# Side-chain replacements in a minibinder against a VOC family protein

The target is a VOC family protein from Cellulomonadaceae.

Target sequence: MASPTVGFWELRVTDAETAAAFYTRVLGLVATPWEDQVLLSTPDGAPVGAIEQVAEAPPPDGFFRPTFDSDDLEADLAAVEAAGGTVTLPRSLISEEYGWWAAVTDPFGNRLQLSTSNPARDA

Starting minibinder sequence: SKKKILYDLMVLGFFEMFMKNFIFLREIIKNGASEEAAEYFIENQREYLKKFDDYIEDLAKIDKELAKEAIETKKEVLKVLQ

Predicted starting complex, target first:
């Protein structure tokens, strides 16, 4: 299970069901109703963010660019694409100490990164 | 209230993203990993800087030590961006 790499963030989208499906499917988060929003939590119950459905999507902004831990980066990148996102930069080195990262967008164009300490599996 | 709790969590999350982004940027620059990677994290820092002053006082009310780290990180970010 990925642990949160940041505190809590709020996402406003025109289709909360699609957003919840993306973040639960790709990042292993749990979506539960909370007031008139959807709360995203880790499986252990730690709050990660909230999804609010709005009539008009705001443009993506720099306020939402989290990095999530990934145990199997290529599997998670494939899950991003299967869930309607896009891989914008594949596995790239950070350093020997910090490992690798990749960049993706969700189906609404919000940018985020995945990082891992695990080397790629053999092709 | 729930709105205040969510706001405080968002402020904390913003600065944690800001500071983690700089850690990766420094490592990428230091090790010469790629120009494309460095530019990606630089763009993130430019976007974060647009919001930094909006939230820094609220961060200090929540977590004084993290606010100090964020201010120091901002100084280092500005050096890299020049």
């Amino acid at each position: 299970m990925a642990s949160p790499t940041v505190g809590f963030w709020e996402l406003r989208v025109t289709d909360a069901e699609t957003a919840a499906a993306f973040y639960t499917r790709v990042l292993g988060l749990v979506a539960t109703p909370w007031e008139d929003q959807v709360l995203l939590s880790t499986p252990d119950g730690a709050p990660v963010g909230a999804i609010e459905q709005v009539a008009e999507a705001p443009p993506p902004d720099g306020f939402f660019r989290p990095t999530f831990d990934s145990d199997d980066l290529e599997a998670d990148l494939a899950a991003v694409e299967a869930a309607g996102g896009t891989v914008t930069l594949p596995r790239s080195l950070i350093s020997e100490e910090y490992g690798w990262w990749a960049a993706v967008t969700d189906p609404f164009g919000n940018r985020l990164q995945l990082s891992t300490s695990n080397p790629a599996r053999d092709a | 209230s729930k709105k205040k709790i969510l706001y405080d969590l968002m402020v904390l999350g913003f600065f944690e993203m800001f500071m983690k982004n700089f850690i990766f940027l420094r490592e990428i620059i230091k090790n010469g990993a790629s120009e494309e990677a460095a530019e990606y994290f630089i763009e993130n820092q430019r976007e974060y800087l647009k919001k930094f002053d909006d939230y820094i006082e609220d961060l200090a009310k929540i977590d004084k030590e993290l606010a100090k780290e964020a201010i120091e990180t901002k100084k280092e970010v500005l050096k890299v961006l020049q």

All structures and outcomes below reflect a model's predictions, not laboratory measurements.

## The first helix and its neighbours

Trial 1 makes two replacements in the binder, L9→F and F41→Y, and predicted affinity is lower than for the starting design, which remains the baseline. L9, on the first helix, originally rests against target F8, and F41, on the second, against target W101. The variant cannot be placed reliably on the target. Both replacements add bulk at an aromatic contact, so crowding is plausible, but their effects cannot be separated.

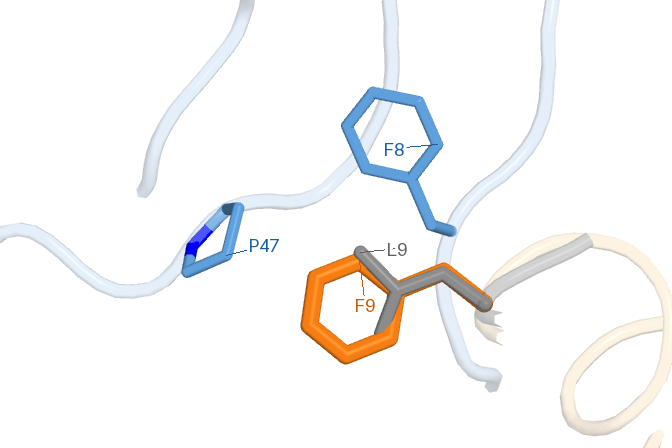
L9→F overlaid on the baseline pose near target F8 and P47, with the old side chain gray, the new one orange and target residues blue. Here and below, any dashes link polar atoms that lie close in one sampled model; a bond that most other predictions lack is treated as absent in the text.

In trial 2, M17→I lowers predicted affinity sharply. The binder's methionine lies against target V6 and P66, whereas the isoleucine variant has no dependable binding pose. Isoleucine is also hydrophobic, but it is shorter and branches next to the backbone, so it may lack the reach and flexibility to fit against these loops.

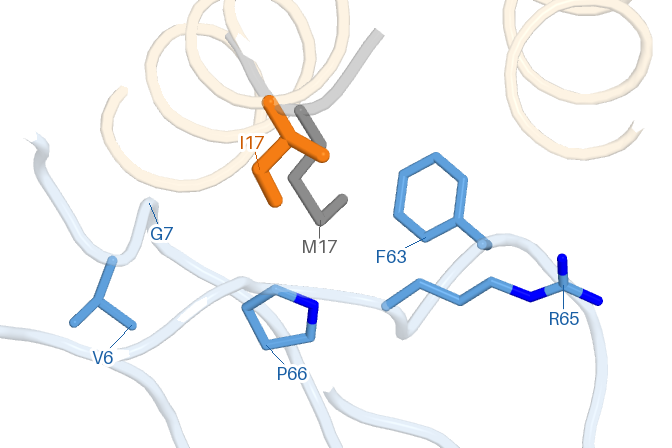
M17→I among target V6, G7, F63, R65 and P66.

Trial 3 introduces E27→A, and predicted affinity is much lower. Binder E27 hydrogen-bonds to target S95 and lies against S95 and Y98, although it is also near the like charge of target E97. With alanine, the binder's position becomes uncertain. In this design, the glutamate's contacts appear to be worth more than any relief from repulsion.

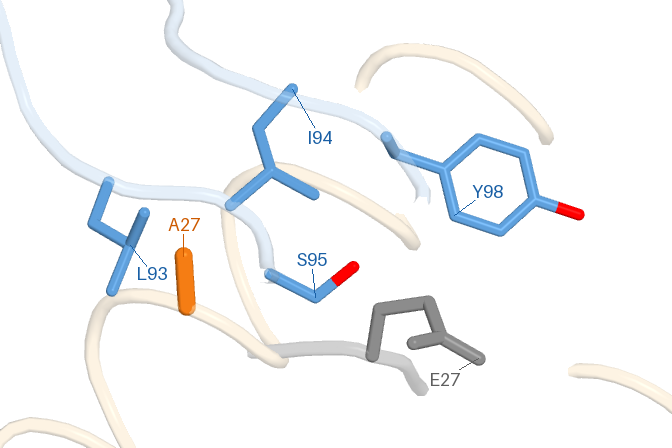
E27→A overlaid on the baseline pose beside target I94, S95 and Y98.

With M17→L in trial 4, predicted affinity is lower. The leucine keeps the contact with target P66 but exchanges target V6 for F64, and binder E47 loses touch with target G62. Leucine branches farther from the backbone than isoleucine, which may explain the smaller penalty, though neither matches the unbranched methionine.

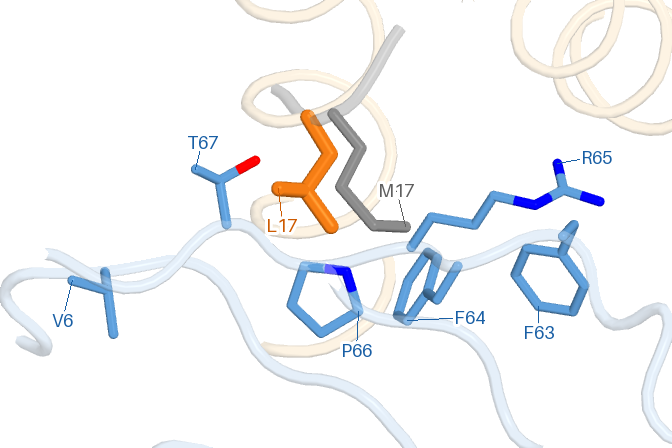
M17→L with target V6, F64, P66 and their neighbours.

Trial 5 combines K2→R, L9→E and E27→P, giving far lower predicted affinity. In the baseline, binder K2 lies on target W34 and forms a salt bridge with target E35, binder L9 meets target F8, and binder E27 bonds to target S95. No trustworthy pose emerges for the variant. Arginine preserves the positive charge, but glutamate puts a charge at a hydrophobic contact, and proline removes a hydrogen-bonding side chain and may distort the helix. Any of the three could contribute.

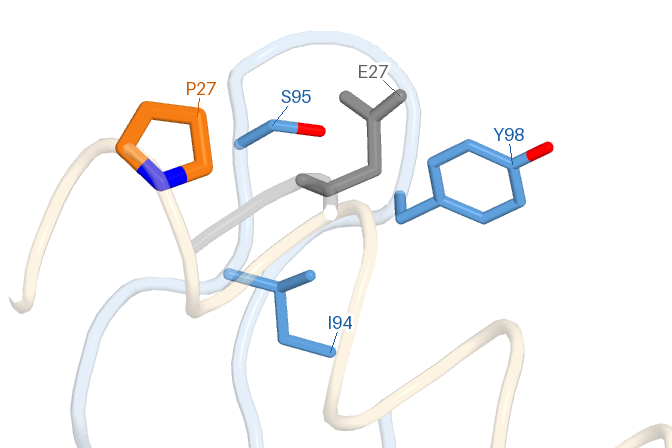
E27→P overlaid on the baseline pose near target I94, S95 and Y98.

## Around target R65 and the strands bearing L89 and W101

Trial 6 makes the single replacement N44→A, and predicted affinity is much higher. The asparagine, on the binder's second helix, hydrogen-bonds to target R65; alanine gives up that bond but still touches the arginine. Binder Y40 now also reaches target R65, binder E47 meets target F63, and binder E27 meets target I94. Some first-helix contacts lapse, including the bond from binder E16 to the backbone of target G7. A likely reading is that a small, helix-favoring residue lets its neighbours settle around R65. This variant becomes the baseline.

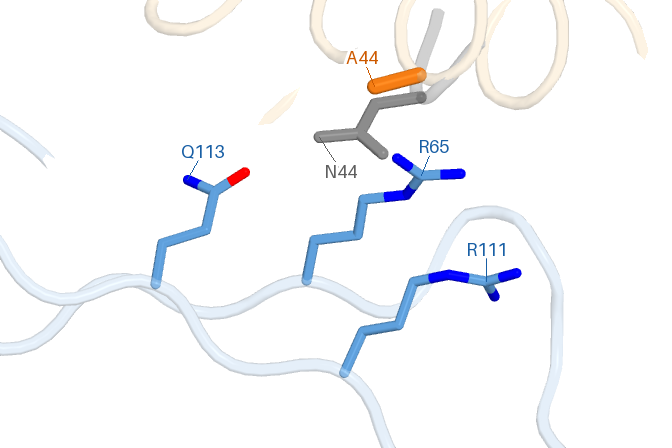
N44→A facing target R65, R111 and Q113.

N31→H, A33→D and E36→K come together in trial 7, where predicted affinity drops far below the baseline. These binder positions lie in and around the turn between the helices. N31 bonds to the backbone of target I94, A33 grazes target L93, and E36 leans on target L89. The variant's placement is unresolved. Disturbing the backbone bond or adding a carboxylate beside a leucine could be costly, as could the charge reversal, but none is tested alone.

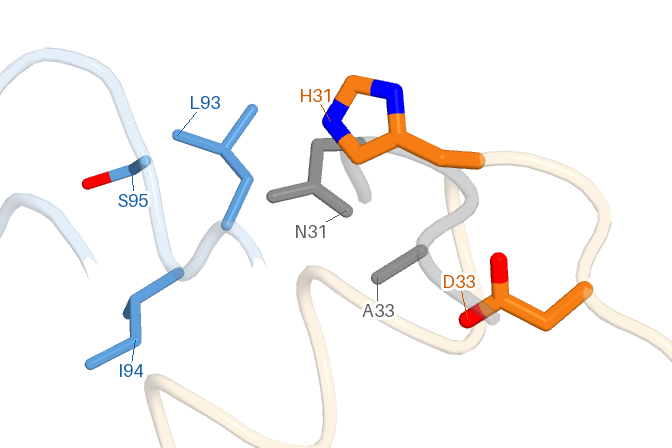
N31→H and A33→D overlaid on the baseline pose beside target L93, I94 and S95.

Trial 8 brings L6→M, L9→M and Y40→H, and the result is much lower predicted affinity. Both methionines keep contact with target F8, and binder M6 still meets target W34. The larger structural change is at binder position 40, where tyrosine spans target R65, L89, W101, A103 and Q113. Histidine retains only the packing against W101, along with a backbone hydrogen bond involving R65. New salt bridges from binder E43 to target R65 and R111 do not compensate. The smaller ring is the likeliest cause, although the trial does not isolate it.

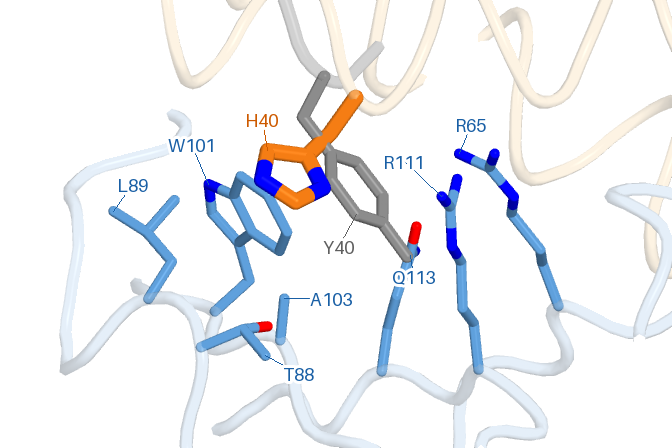
Y40→H surrounded by target R65, L89, W101, A103 and Q113.

## The target's N-terminal segment, Q113 and the interface edge

In trial 9, E16→Q and E57→K give higher predicted affinity. Binder E16 only brushes target P4, T5 and V6, whereas glutamine hydrogen-bonds to the backbone of target T5 and G7. Its amide can both donate and accept hydrogen bonds, which suits an exposed stretch of main chain. Binder L9 also gains a backbone-to-backbone bond with target F8, and binder M17 gains contact with target F63 and F64. Binder position 57 has no lasting contact before or after, so the structure points to Q16 without excluding an effect of charge. Both replacements enter the baseline.

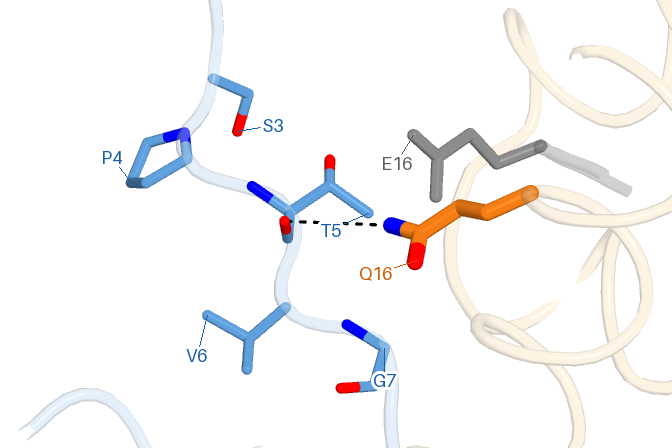
E16→Q alongside target S3, P4, T5, V6 and G7.

Trial 10 pairs M10→A with N21→D, and predicted affinity falls steeply. In the baseline, binder M10 rests on target E10 and binder N21 hydrogen-bonds to target Q113. The modelled complex is too uncertain to show what replaces these contacts. Alanine removes most of the methionine's packing surface, while aspartate brings a charge to the interface, and either could be responsible.

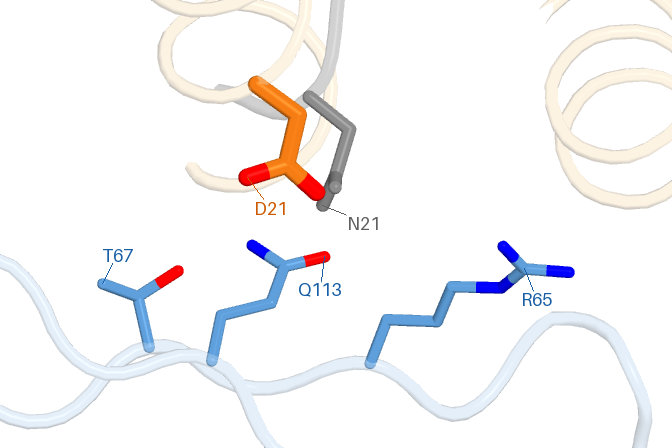
N21→D overlaid on the baseline pose near target R65, T67 and Q113.

Y55→L, in trial 11, leaves predicted affinity much lower. Neither side chain touches the target consistently, so direct contacts do not explain the result. Elsewhere, binder L9 loses its packing and backbone bond with target F8, and binder Q16 its bond to target G7, while contacts form near target R65, I94 and W101. The tyrosine may help hold the binder's helices in a suitable arrangement.

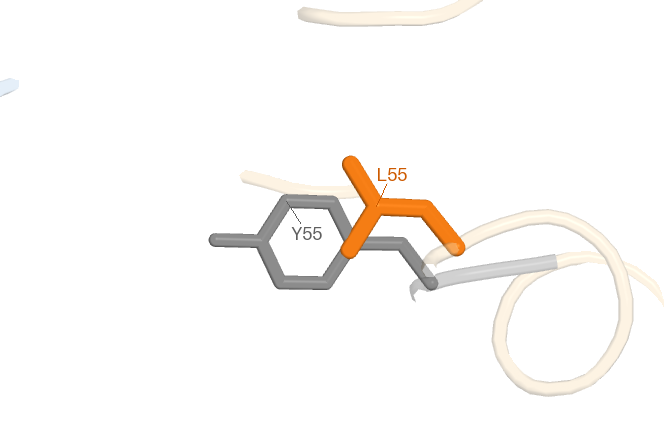
Y55→L, with no target residue near enough to be drawn.

## The aromatic contacts at target Y98, W101, F63 and F8

Trial 12 combines N21→D, E27→A and A37→S, and predicted affinity is higher. Binder D21 preserves the hydrogen bond to target Q113. Binder A27 keeps contact with target Y98 but gives up target I94 and S95. Binder S37 sits against target W101 as alanine did, and adds a hydrogen bond to it. Farther away, binder Q16 loses its bond to target G7, and binder M17 its contacts with target F63 and F64.

All three replacements pass into the baseline. The serine's new bond is an attractive explanation, but it is not tested alone. E27→A was very unfavorable by itself in trial 3, and N21→D was part of the large loss in trial 10, which suggests that a replacement's effect depends on the surrounding sequence.

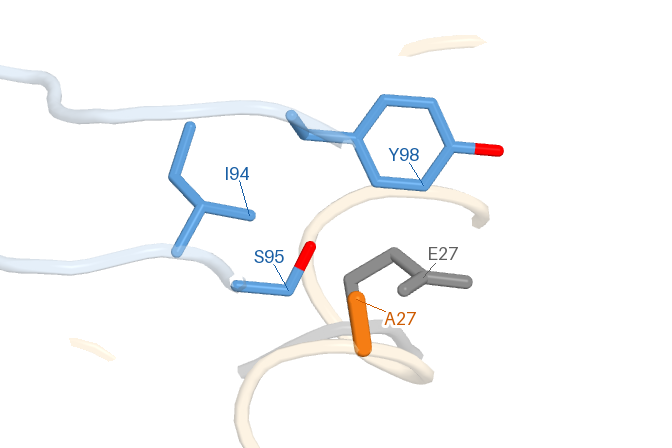
E27→A next to target I94, S95 and Y98.

With F14→R and D21→P in trial 13, predicted affinity is far lower. Binder F14 normally lies against target F63 and binder D21 bonds to target Q113, but the variant adopts no convincing pose. Proline cannot make that side-chain bond and probably disrupts the first helix, while arginine replaces an aromatic partner with a charged one.

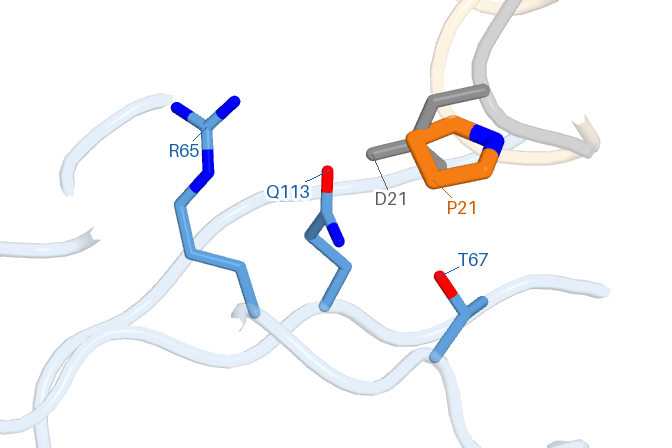
D21→P near target R65, T67 and Q113.

Trial 14 couples F14→R with F41→M, again giving much lower predicted affinity. Binder R14 still touches target F63 and adds a salt bridge to target D61, and binder M41 still meets target W101. However, binder S37 no longer packs against W101, and binder Y40 loses both its hydrogen bond and its packing with target Q113. One or both phenylalanines may supply a rigid shape that flexible side chains cannot reproduce, even with an added salt bridge.

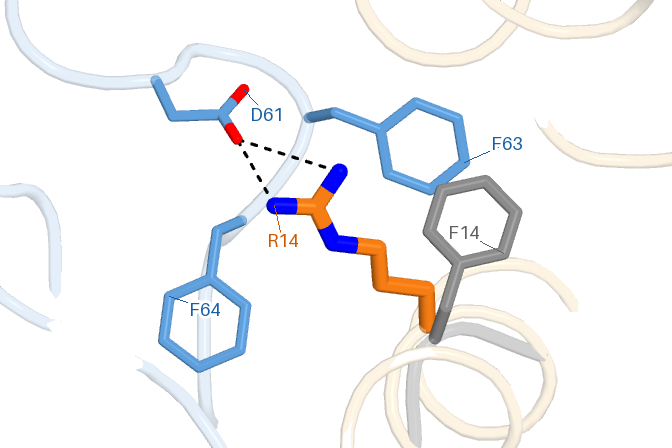
F14→R beside target D61, F63 and F64.

In trial 15, L9→M leaves predicted affinity essentially unchanged, and the baseline keeps its leucine. Either side chain rests on target F8, so this binder position seems to tolerate a hydrophobic residue of similar size. The result also suggests that L9→M was not the main liability in trial 8, although the baseline differed there.

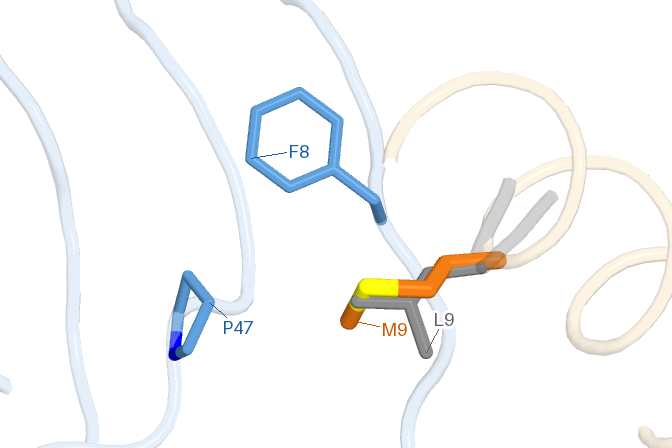
L9→M near target F8 and P47.

## The second helix opposite target R65 and W101, and flanking sites

Trial 16 applies Q16→R, A27→E and A44→N, and predicted affinity is lower by a wide margin. Binder Q16 lightly touches target T5, V6 and G7, whereas arginine finds no stable partner. Binder E27 regains target I94 and S95, and binder N44 bonds to target R111 in place of alanine's contact with target R65. Meanwhile, binder L6 and M10 lose target F8, and binder M17 loses target P66. The outcome agrees with the preference for alanine in trial 6, though the other replacements may share the responsibility.

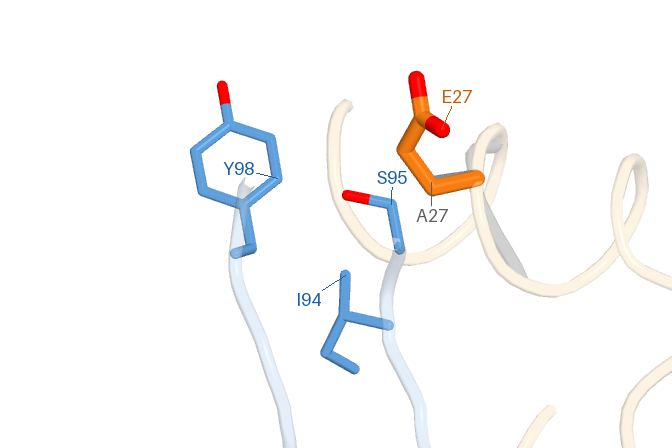
A27→E near target I94, S95 and Y98, with the baseline binder overlaid on the variant's pose.

S37→E, in trial 17, greatly lowers predicted affinity. The binder's serine fits against target W101 and hydrogen-bonds to it; with glutamate, no reliable arrangement is predicted. Alanine and serine are both accommodated here, so a long, charged side chain is probably too large or too costly to bury beside the indole ring.

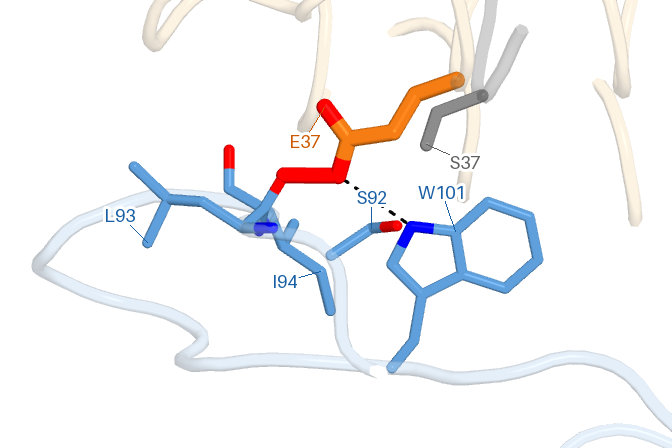
S37→E beside target S92, L93, I94 and W101.

Trial 18 tests A44→E, for which predicted affinity is far lower. The binder's alanine sits against target R65, and a glutamate might seem a natural partner for that arginine, yet the variant cannot be positioned with confidence. Since asparagine also fares worse than alanine, small size appears to matter more here than polar or charge complementarity.

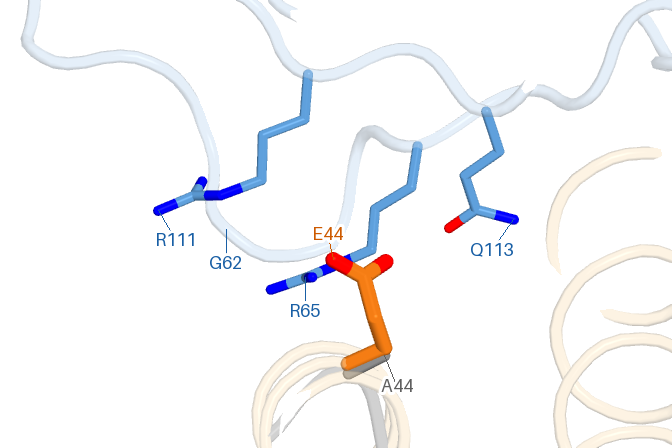
A44→E overlaid on the baseline pose among target G62, R65, R111 and Q113.

## What the target favors in a binder

The best design overall is that of trial 12, with much higher predicted affinity than the start and a confidently modelled interface. It carries E16→Q, N21→D, E27→A, A37→S, N44→A and E57→K.

Final minibinder sequence: SKKKILYDLMVLGFFQMFMKDFIFLRAIIKNGASEESAEYFIEAQREYLKKFDDYIKDLAKIDKELAKEAIETKKEVLKVLQ

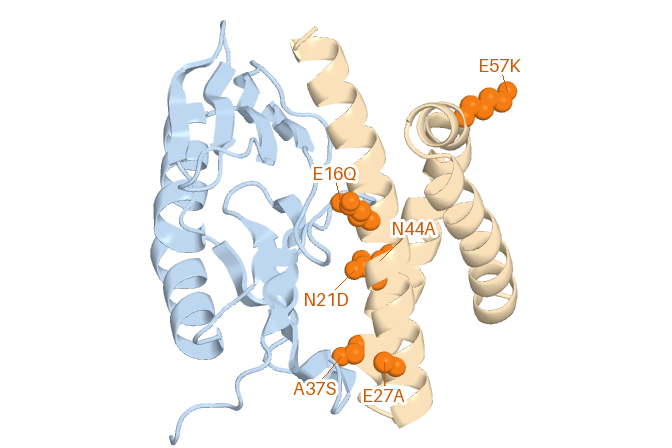
The whole final complex, with the target pale blue, the binder pale orange and the side chains that differ from the start as orange spheres.

The predictions favor a largely hydrophobic face, spread over two helices, that covers the target's aromatic residues. On the binder's first helix, L6, L9 and M10 gather around target F8, with methionine equally acceptable at position 9. Binder F14 meets target F63, and position 17 prefers unbranched methionine near target P66. Binder I23, F24 and I28 cover target I94 and Y98, although no trial varies them.

On the second helix, the predictions favor keeping the large aromatic residues Y40 and F41 against target W101, with small residues nearby: serine at binder position 37 and, most clearly, alanine at position 44 against target R65. Binder Q16, near the target's N-terminal backbone, and D21, bonded to target Q113, are suitable polar residues, but like S37 they are supported only in combination with other replacements.

The predictions argue against branched side chains at binder position 17, glutamate at 37 or 44, and leucine in place of Y55, despite its lack of steady contact. Combined replacements also caution against proline in the first helix and against losing the rings of binder F14, Y40 or F41. Overall, the predictions favor close fit, and an added hydrogen bond or salt bridge does not reliably make up for disturbed packing.